The target was an AsnC/Lrp transcription regulator ligand binding domain-containing protein from the TACK group.

Target sequence: MSWLVKACVLIKAVPTKMDNILRYLQGLPQVRKAYFVYGRFDIACFIEAGSPSEVAELTAKINSVEGVRSTETLMEA

Starting antibody Fv, with VH and VL each numbered sequentially: VH: QVQLQQSGPELVRPGVSVKISCKGSGYDLEDSRIHWVKQSHAESLEWIGVINQSTGITNYNQKFKDKATMTVDISSSTAYLELARLTSEDSAIYYCARQPLDSPRIEYWGQGTLVTVSS VL: DIVMTQTPKFLLVSAGDKVTITCKASQSIFRSVTWYQQKPGQSPKLLIYYTDRRATGVPDRFTGSGYGTDFTFTISTVQAEDLAVYFCQQIYTYPLTFGGGTKVEIK

Here is the predicted structure of the unmutated complex.
Amino acid sequence: MSWLVKACVLIKAVPTKMDNILRYLQGLPQVRKAYFVYGRFDIACFIEAGSPSEVAELTAKINSVEGVRSTETLMEA
Amino acid sequence: QVQLQQSGPELVRPGVSVKISCKGSGYDLEDSRIHWVKQSHAESLEWIGVINQSTGITNYNQKFKDKATMTVDISSSTAYLELARLTSEDSAIYYCARQPLDSPRIEYWGQGTLVTVSS
Amino acid sequence: DIVMTQTPKFLLVSAGDKVTITCKASQSIFRSVTWYQQKPGQSPKLLIYYTDRRATGVPDRFTGSGYGTDFTFTISTVQAEDLAVYFCQQIYTYPLTFGGGTKVEIK
């Protein structure tokens, strides 16, 4: 049975690292779209993955990128 | 419908560069990625890289980083693959293929462009 | 780079036979495998993505399964028009990589 997981990862970032973070996100095959945003977060990153475990692994990788201060993940219900 | 039309076959001497075109129609360019794939023989497919057709952002297979350059011309809906300093190892069929940005599916393929490097 | 080891390299079968092709990834790719069919003289055609999802217009005889590192592609009742080379591809991480292909011939 096929299973797709969609999520939005909201990222707070060090301002001088935002371009590098966006480029990193664009190098992930699971990322559908990523944008700079204004407000409480700096980057919105939309991902699609084949399992919840893959989303968790991707989120951990994103959190480890230089300049990422924090992330919040919103899973598609 | 979605169509990818590639430029015709190239017969070239070693050391020359070639630029292959891939003209797309029937889809929204803003939300597309174009992949390039090399086929050296019937049982050998190699991924060269991908380019976002609206932004020009690229991701290369490191194997091809010094050989291949991917570009796009948004106004003509055309993606390009340039192969530098050709050798006999570059003789192959080169495909372009489209992936919608919101999909994992690399579903739409051009007809292929044969590059033959004569010795 | 993730190595996709595809077996067998060649199958000679009769119409109506079941064809089974496997791909093993050198590390977990979760469900992120795609299967292509390439008939002689044609471009690759997407058959299956995300392990078991059929692309539009792909007949029910084509199925896929697996998770993690071990993936299987099956043609339940092979037909003469299924003569092709079949490839797996991982779409989990760049560089995207293909299996070595399986040539299927119908006698």

All structures and outcomes here were computed, and no measurement of affinity supports them.

## Round 1: CDR-L1 and CDR-L3

VL R31S and I91T together gave a better predicted binder than the starting design. VL R31 had packed against target S2 and G50, whereas the smaller serine only grazed G50, S51 and E54. VL T91 kept a faint contact with target P29 and added one with Q30, while VL Y92 lost its hydrogen bond to target E57. These contacts did not explain the gain. Both swaps were carried forward into the current lead.

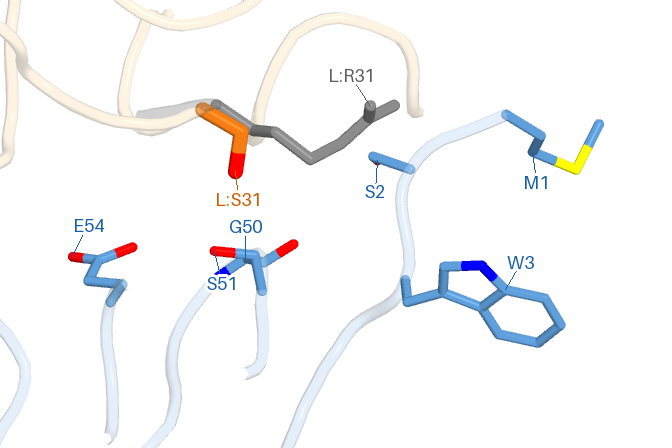
VL R31S near target S2, G50, S51 and E54, with the old side chain gray, the new one orange and target residues blue. Dashes in these pictures mark polar contacts in a single prediction; the text goes by what most predictions agree on, which may be fewer bonds.

## Round 2: CDR-H1, CDR-H3 and CDR-L1

Combining VH R33Y and D102A with VL F30P and S32H produced a far poorer predicted binder, with no reliably modelled complex. In the current lead, VH R33 hydrogen-bonded to the target V31 backbone, despite lying near the like-charged R32. VL F30 rested on target S53, E54 and E57, and VL S32 hydrogen-bonded to E54. Any of these interactions may have been missed, and the swaps were dropped.

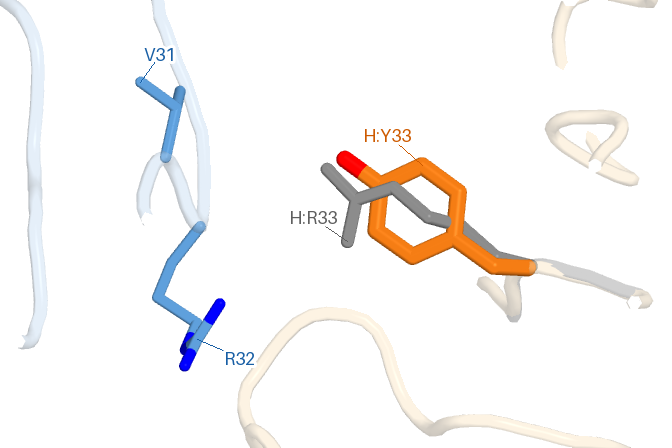
VH R33Y beside target V31 and R32, with the variant laid onto the earlier pose.

## Round 3: CDR-H3, CDR-L2 and CDR-L3

With VH P104L and VL Y50F, D52L and T93I, the design was a poorer predicted binder and was set aside. VL F50 still packed around target L4 and A49, but lacked the hydroxyl that had bonded to the E48 backbone. VL L52 traded a hydrogen bond to target S2 for packing on M1, and VL S32 lost its bond to E54. VH L104 gained packing on target Q30 and E48, but the added nonpolar contact apparently did not repay the polar losses.

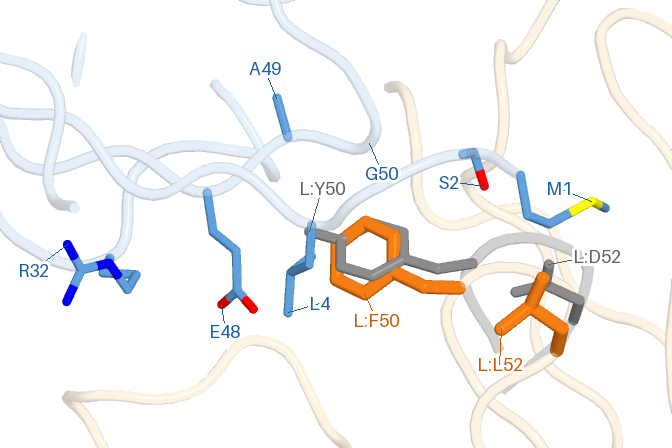
VL Y50F and D52L among target M1, S2, L4, E48, A49 and G50.

## Round 4: CDR-H3, CDR-L1 and CDR-L2

VH D102E and S103Y, made alongside VL F30W and D52G, yielded a better predicted binder. VL W30 lay along the target helix at E54, E57 and L58 and hydrogen-bonded to E57, something phenylalanine's ring could not do. VL S31 now bonded to target E54 through both backbone and side chain, taking over from VL S32.

VH E102 and Y103 touched the target only lightly, and VL G52 gave up the bond to target S2. The firmer hold on the helix was a plausible cause of the gain, although no swap was tested alone. All four entered the current lead.

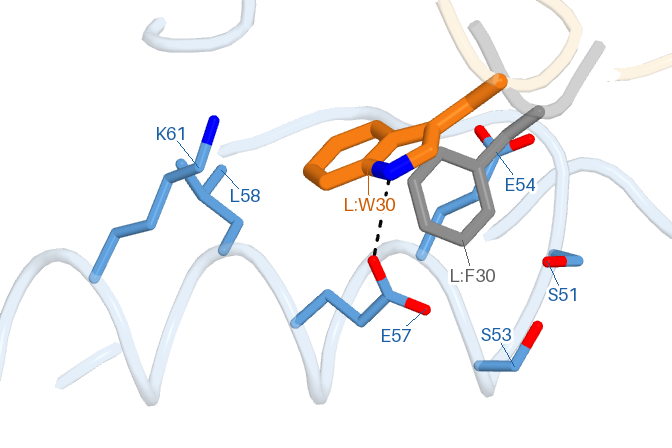
VL F30W beside target S53, E54, E57, L58 and K61.

## Round 5: CDR-L2

VL Y50F alone made a far poorer predicted binder. The ring still packed on target L4, A49 and G50, but the hydrogen bond to the E48 backbone disappeared. Because the two side chains differ only by a hydroxyl, this was strong evidence that the group mattered, probably by satisfying a backbone polar group on the target strand. The tyrosine stayed.

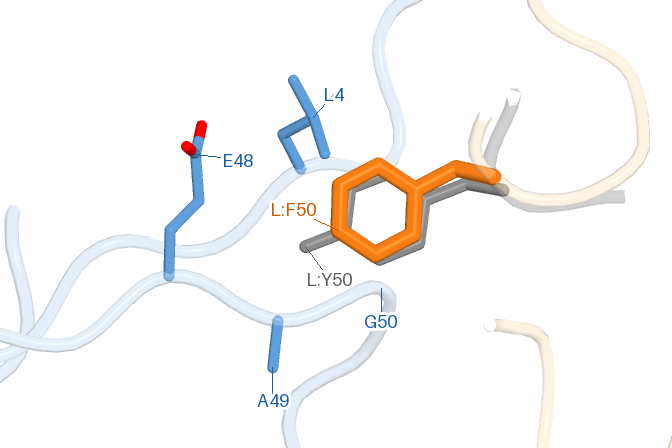
VL Y50F next to target L4, E48, A49 and G50.

## Round 6: CDR-H3 and CDR-L1

Pairing VH E102Q with VL S31H resulted in a far poorer predicted binder, whose placement on the target was uncertain. VH E102 had lain loosely near target K6, R32 and E48, and glutamine removed its charge. VL S31 had bonded to target E54, where a bulkier histidine might not have fitted. The two effects could not be separated, and neither swap was kept.

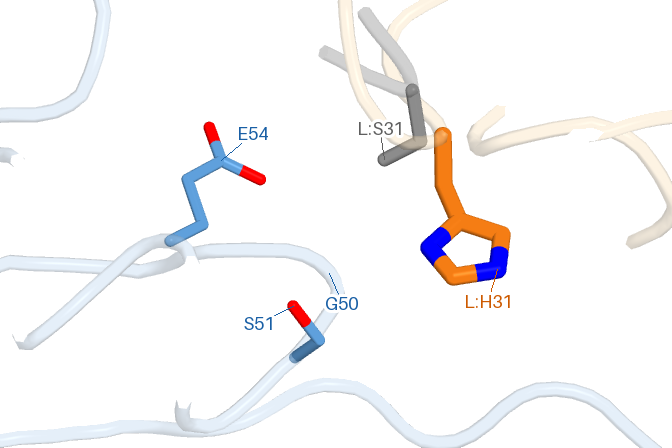
VL S31H near target G50, S51 and E54.

## Round 7: CDR-H2, CDR-L1 and CDR-L3

The variant carrying VH I57V and VL W30F, S31R and T93D was also a far poorer predicted binder and was discarded. No dependable structure emerged. VH I57 and VL T93 had only brushed target Q26 and P29, respectively. Suspicion therefore fell on the two CDR-L1 reversions, which removed the side chains that hydrogen-bonded to target E57 and E54.

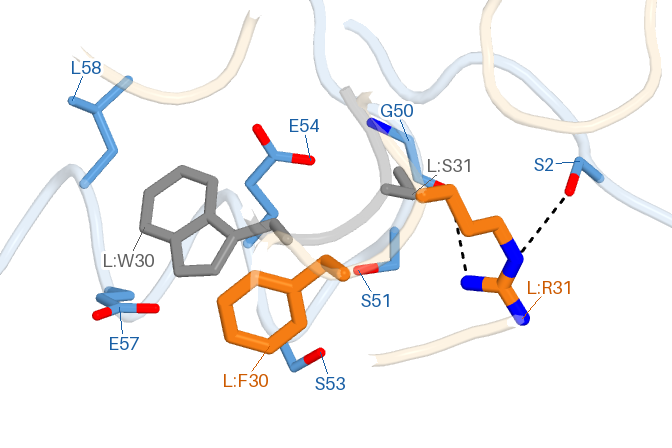
VL W30F and S31R near target G50, E54, E57 and L58.

## Round 8: CDR-H3 and CDR-L3

A poorer predicted binder came from VH L101Q with VL T93M. Both positions stayed peripheral, with VH Q101 skimming target R32 and K33 and VL M93 skimming P29. However, VL W30 no longer packed on target L58, which suggested an indirect cost at the helix. The current lead was retained.

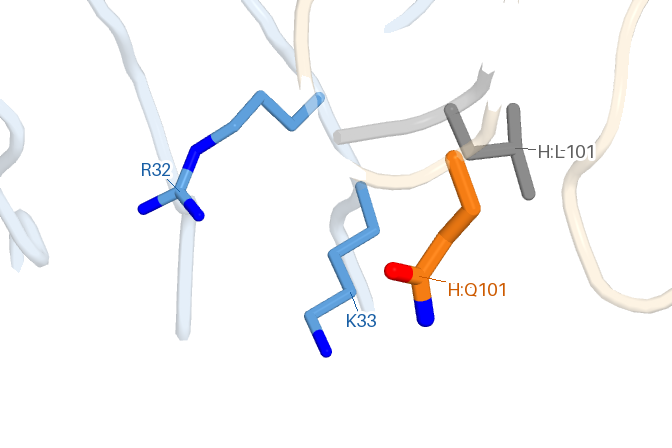
VH L101Q beside target R32 and K33.

## Round 9: CDR-H2, CDR-H3, CDR-L2 and CDR-L3

VH N59G and E102L, together with VL Y50R and T93D, gave a far poorer predicted binder that could not be placed with confidence. The swaps removed the side chains of VH N59 and VL Y50, which had bonded to the target backbone at Q26 and E48, respectively. Arginine might have seemed a good partner for E48, but it could not supply tyrosine's aromatic packing. With blame impossible to assign, the whole set was dropped.

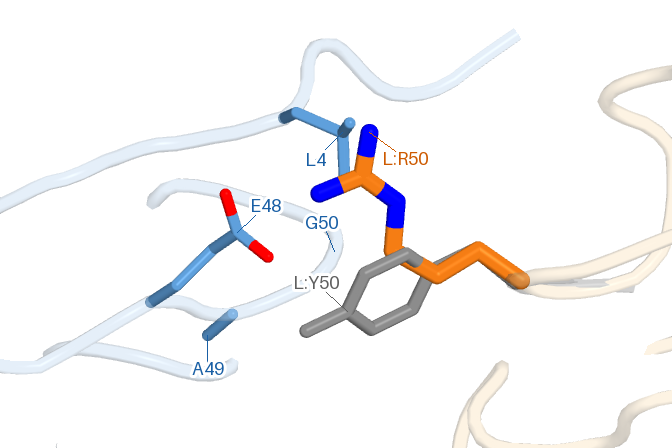
VL Y50R near target L4, E48, A49 and G50, with the variant overlaid on the earlier pose.

## Round 10: CDR-H3 and CDR-L3

After VH R105K and VL Y94R, the design was a far poorer predicted binder, again without a trustworthy complex. VH R105 had formed a salt bridge with target E48, and lysine kept the charge but not the reach or flat guanidinium group. VL Y94 had packed on target G27 and P29, a surface likely to suit a ring better than a flexible, charged chain. Neither swap was adopted.

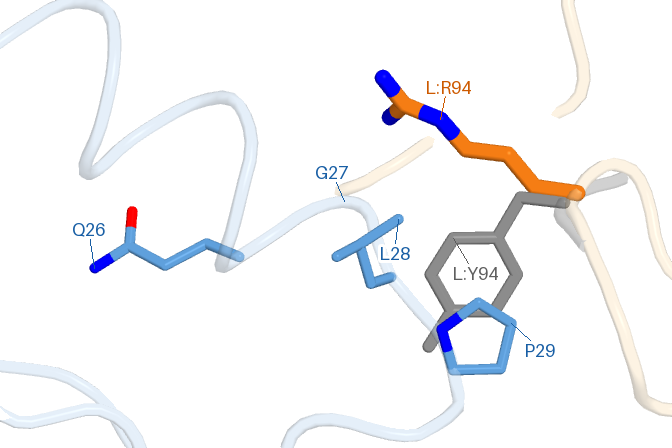
VL Y94R beside target Q26, G27, L28 and P29, with the variant superposed on the earlier pose.

## Round 11: CDR-L2 and CDR-L3

VL Y50E plus Y94H likewise made a far poorer predicted binder, and its position on the target remained unresolved. Glutamate removed the ring that had packed on target L4, A49 and G50, and may have been repelled by E48. Histidine offered a smaller, more polar ring to target G27 and P29. Both tyrosines were retained.

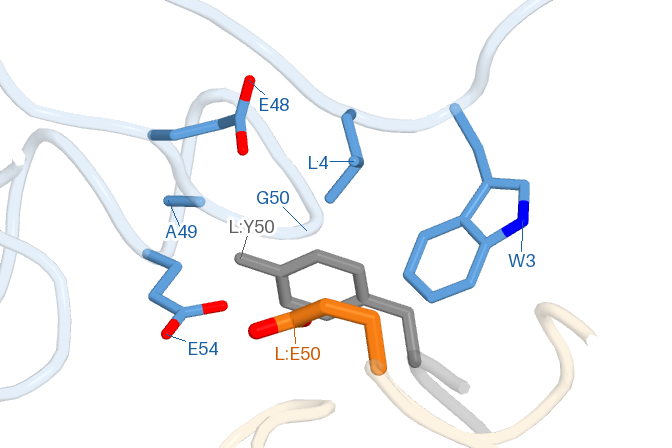
VL Y50E among target L4, E48, A49, G50 and E54.

## Round 12: CDR-L2 and CDR-L3

VL Y50I and L96I led to a poorer predicted binder and were not kept. VL I50 packed on target L4 alone, losing A49, G50 and the bond to the E48 backbone. VL I96 lost the leucine's slight contact with target P29. Hydrophobicity by itself seemed insufficient at VL position 50.

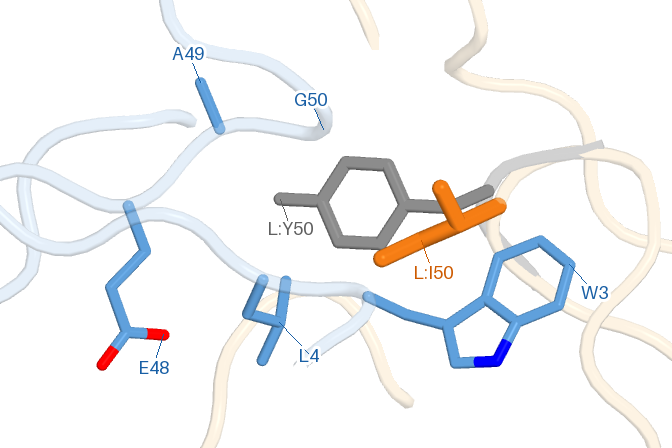
VL Y50I near target W3, L4, E48, A49 and G50.

## Round 13: CDR-H2 and CDR-L2

Introducing VH N59G with VL Y50L gave a poorer predicted binder, so the current lead stood. VH G59 could not maintain the hydrogen bond to the target Q26 backbone. VL L50 packed only on target G50 and, like phenylalanine and isoleucine, made no bond to E48. The contacts did not explain why this round and the previous one cost less than Y50F alone.

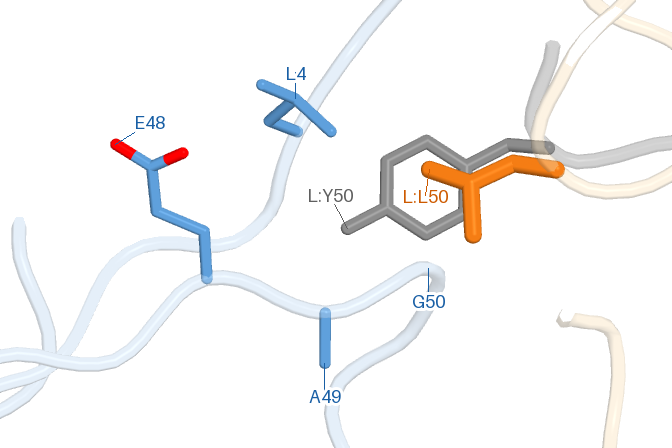
VL Y50L beside target L4, E48, A49 and G50.

## Round 14: CDR-H3, CDR-L1 and CDR-L3

VH L101T and E102L with VL S31A and Y94I produced a far poorer predicted binder, for which no convincing arrangement was found. VL A31 lacked the hydroxyl that had bonded to target E54, and VL I94 lacked the ring that had covered G27 and P29. VH L102 also removed a negative charge near target K6. Any of these could have contributed, and all four swaps were dropped.

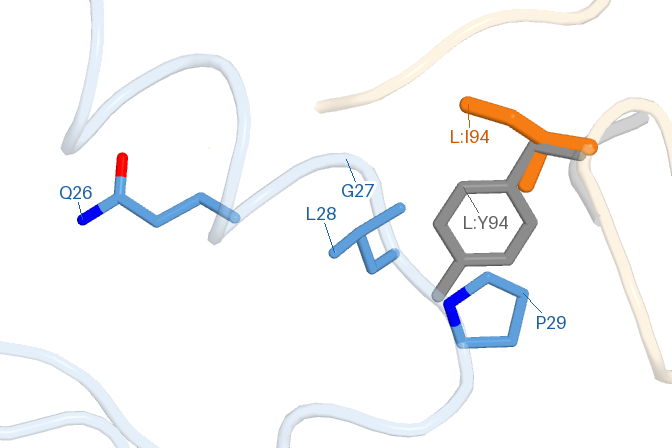
VL Y94I near target Q26, G27, L28 and P29, with the variant placed on the earlier pose.

## Round 15: CDR-H3

The single swap VH P104N gave a better predicted binder. Proline had simply packed against target E48. Asparagine hydrogen-bonded to the target P29 backbone through its side chain and to E48 through its own backbone, which now had the NH that proline lacks. Leucine in round 3 had only packed here, so the gain probably came from these polar contacts. The swap was kept.

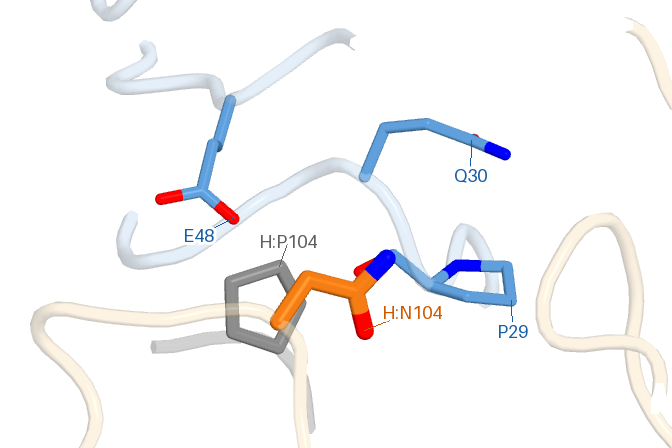
VH P104N beside target P29, Q30 and E48.

## The final design and the target's preferences

The round 15 design was the best overall and a far better predicted binder than the start, with a confidently modelled interface. It carried VH D102E, S103Y and P104N and VL F30W, R31S, D52G and I91T.

Final sequence: VH: QVQLQQSGPELVRPGVSVKISCKGSGYDLEDSRIHWVKQSHAESLEWIGVINQSTGITNYNQKFKDKATMTVDISSSTAYLELARLTSEDSAIYYCARQPLEYNRIEYWGQGTLVTVSS VL: DIVMTQTPKFLLVSAGDKVTITCKASQSIWSSVTWYQQKPGQSPKLLIYYTGRRATGVPDRFTGSGYGTDFTFTISTVQAEDLAVYFCQQTYTYPLTFGGGTKVEIK

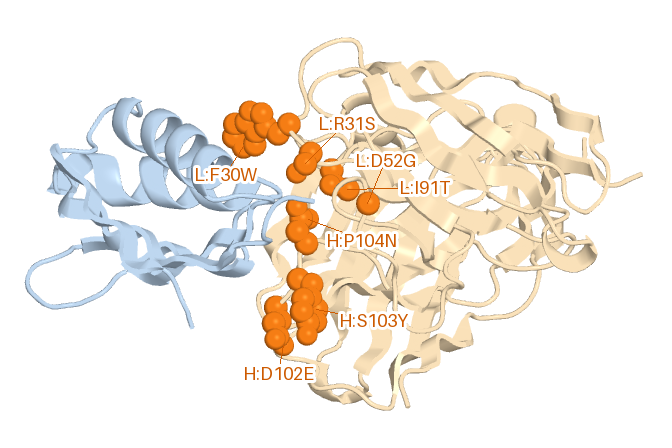
The final complex, with the target pale blue, the binder pale orange and side chains that differ from the start as orange spheres.

The clearest preferences in the predictions came from single swaps. They favored tyrosine at VL 50, with its ring against target L4, A49 and G50 and its hydroxyl bonded to E48. They also favored asparagine over proline at VH 104, bridging target P29 and E48.

Support for the remaining positions came from grouped swaps and modelled contacts. At the target helix bearing E54, E57 and L58, the predictions favored a large ring with a hydrogen-bond donor at VL 30 and a small hydroxyl side chain at VL 31, with framework VL Y67 also bonding to E54. Tyrosine at VL 94 suited target G27 and P29, while glutamate at VH 102 formed a salt bridge with K6 in the final model. VH R33, VH N59, VL R53 and VL Y92 added hydrogen bonds at target V31 and R32, Q26, S2 and Q30, respectively.

The predictions argued against replacing VL Y50 and, less directly, against removing the ring at VL 94, the hydroxyl at VL 31 or the charge at VH 102. Overall, they favored aromatic packing joined to well-placed hydrogen bonds, often to the target backbone, over nonpolar contact alone.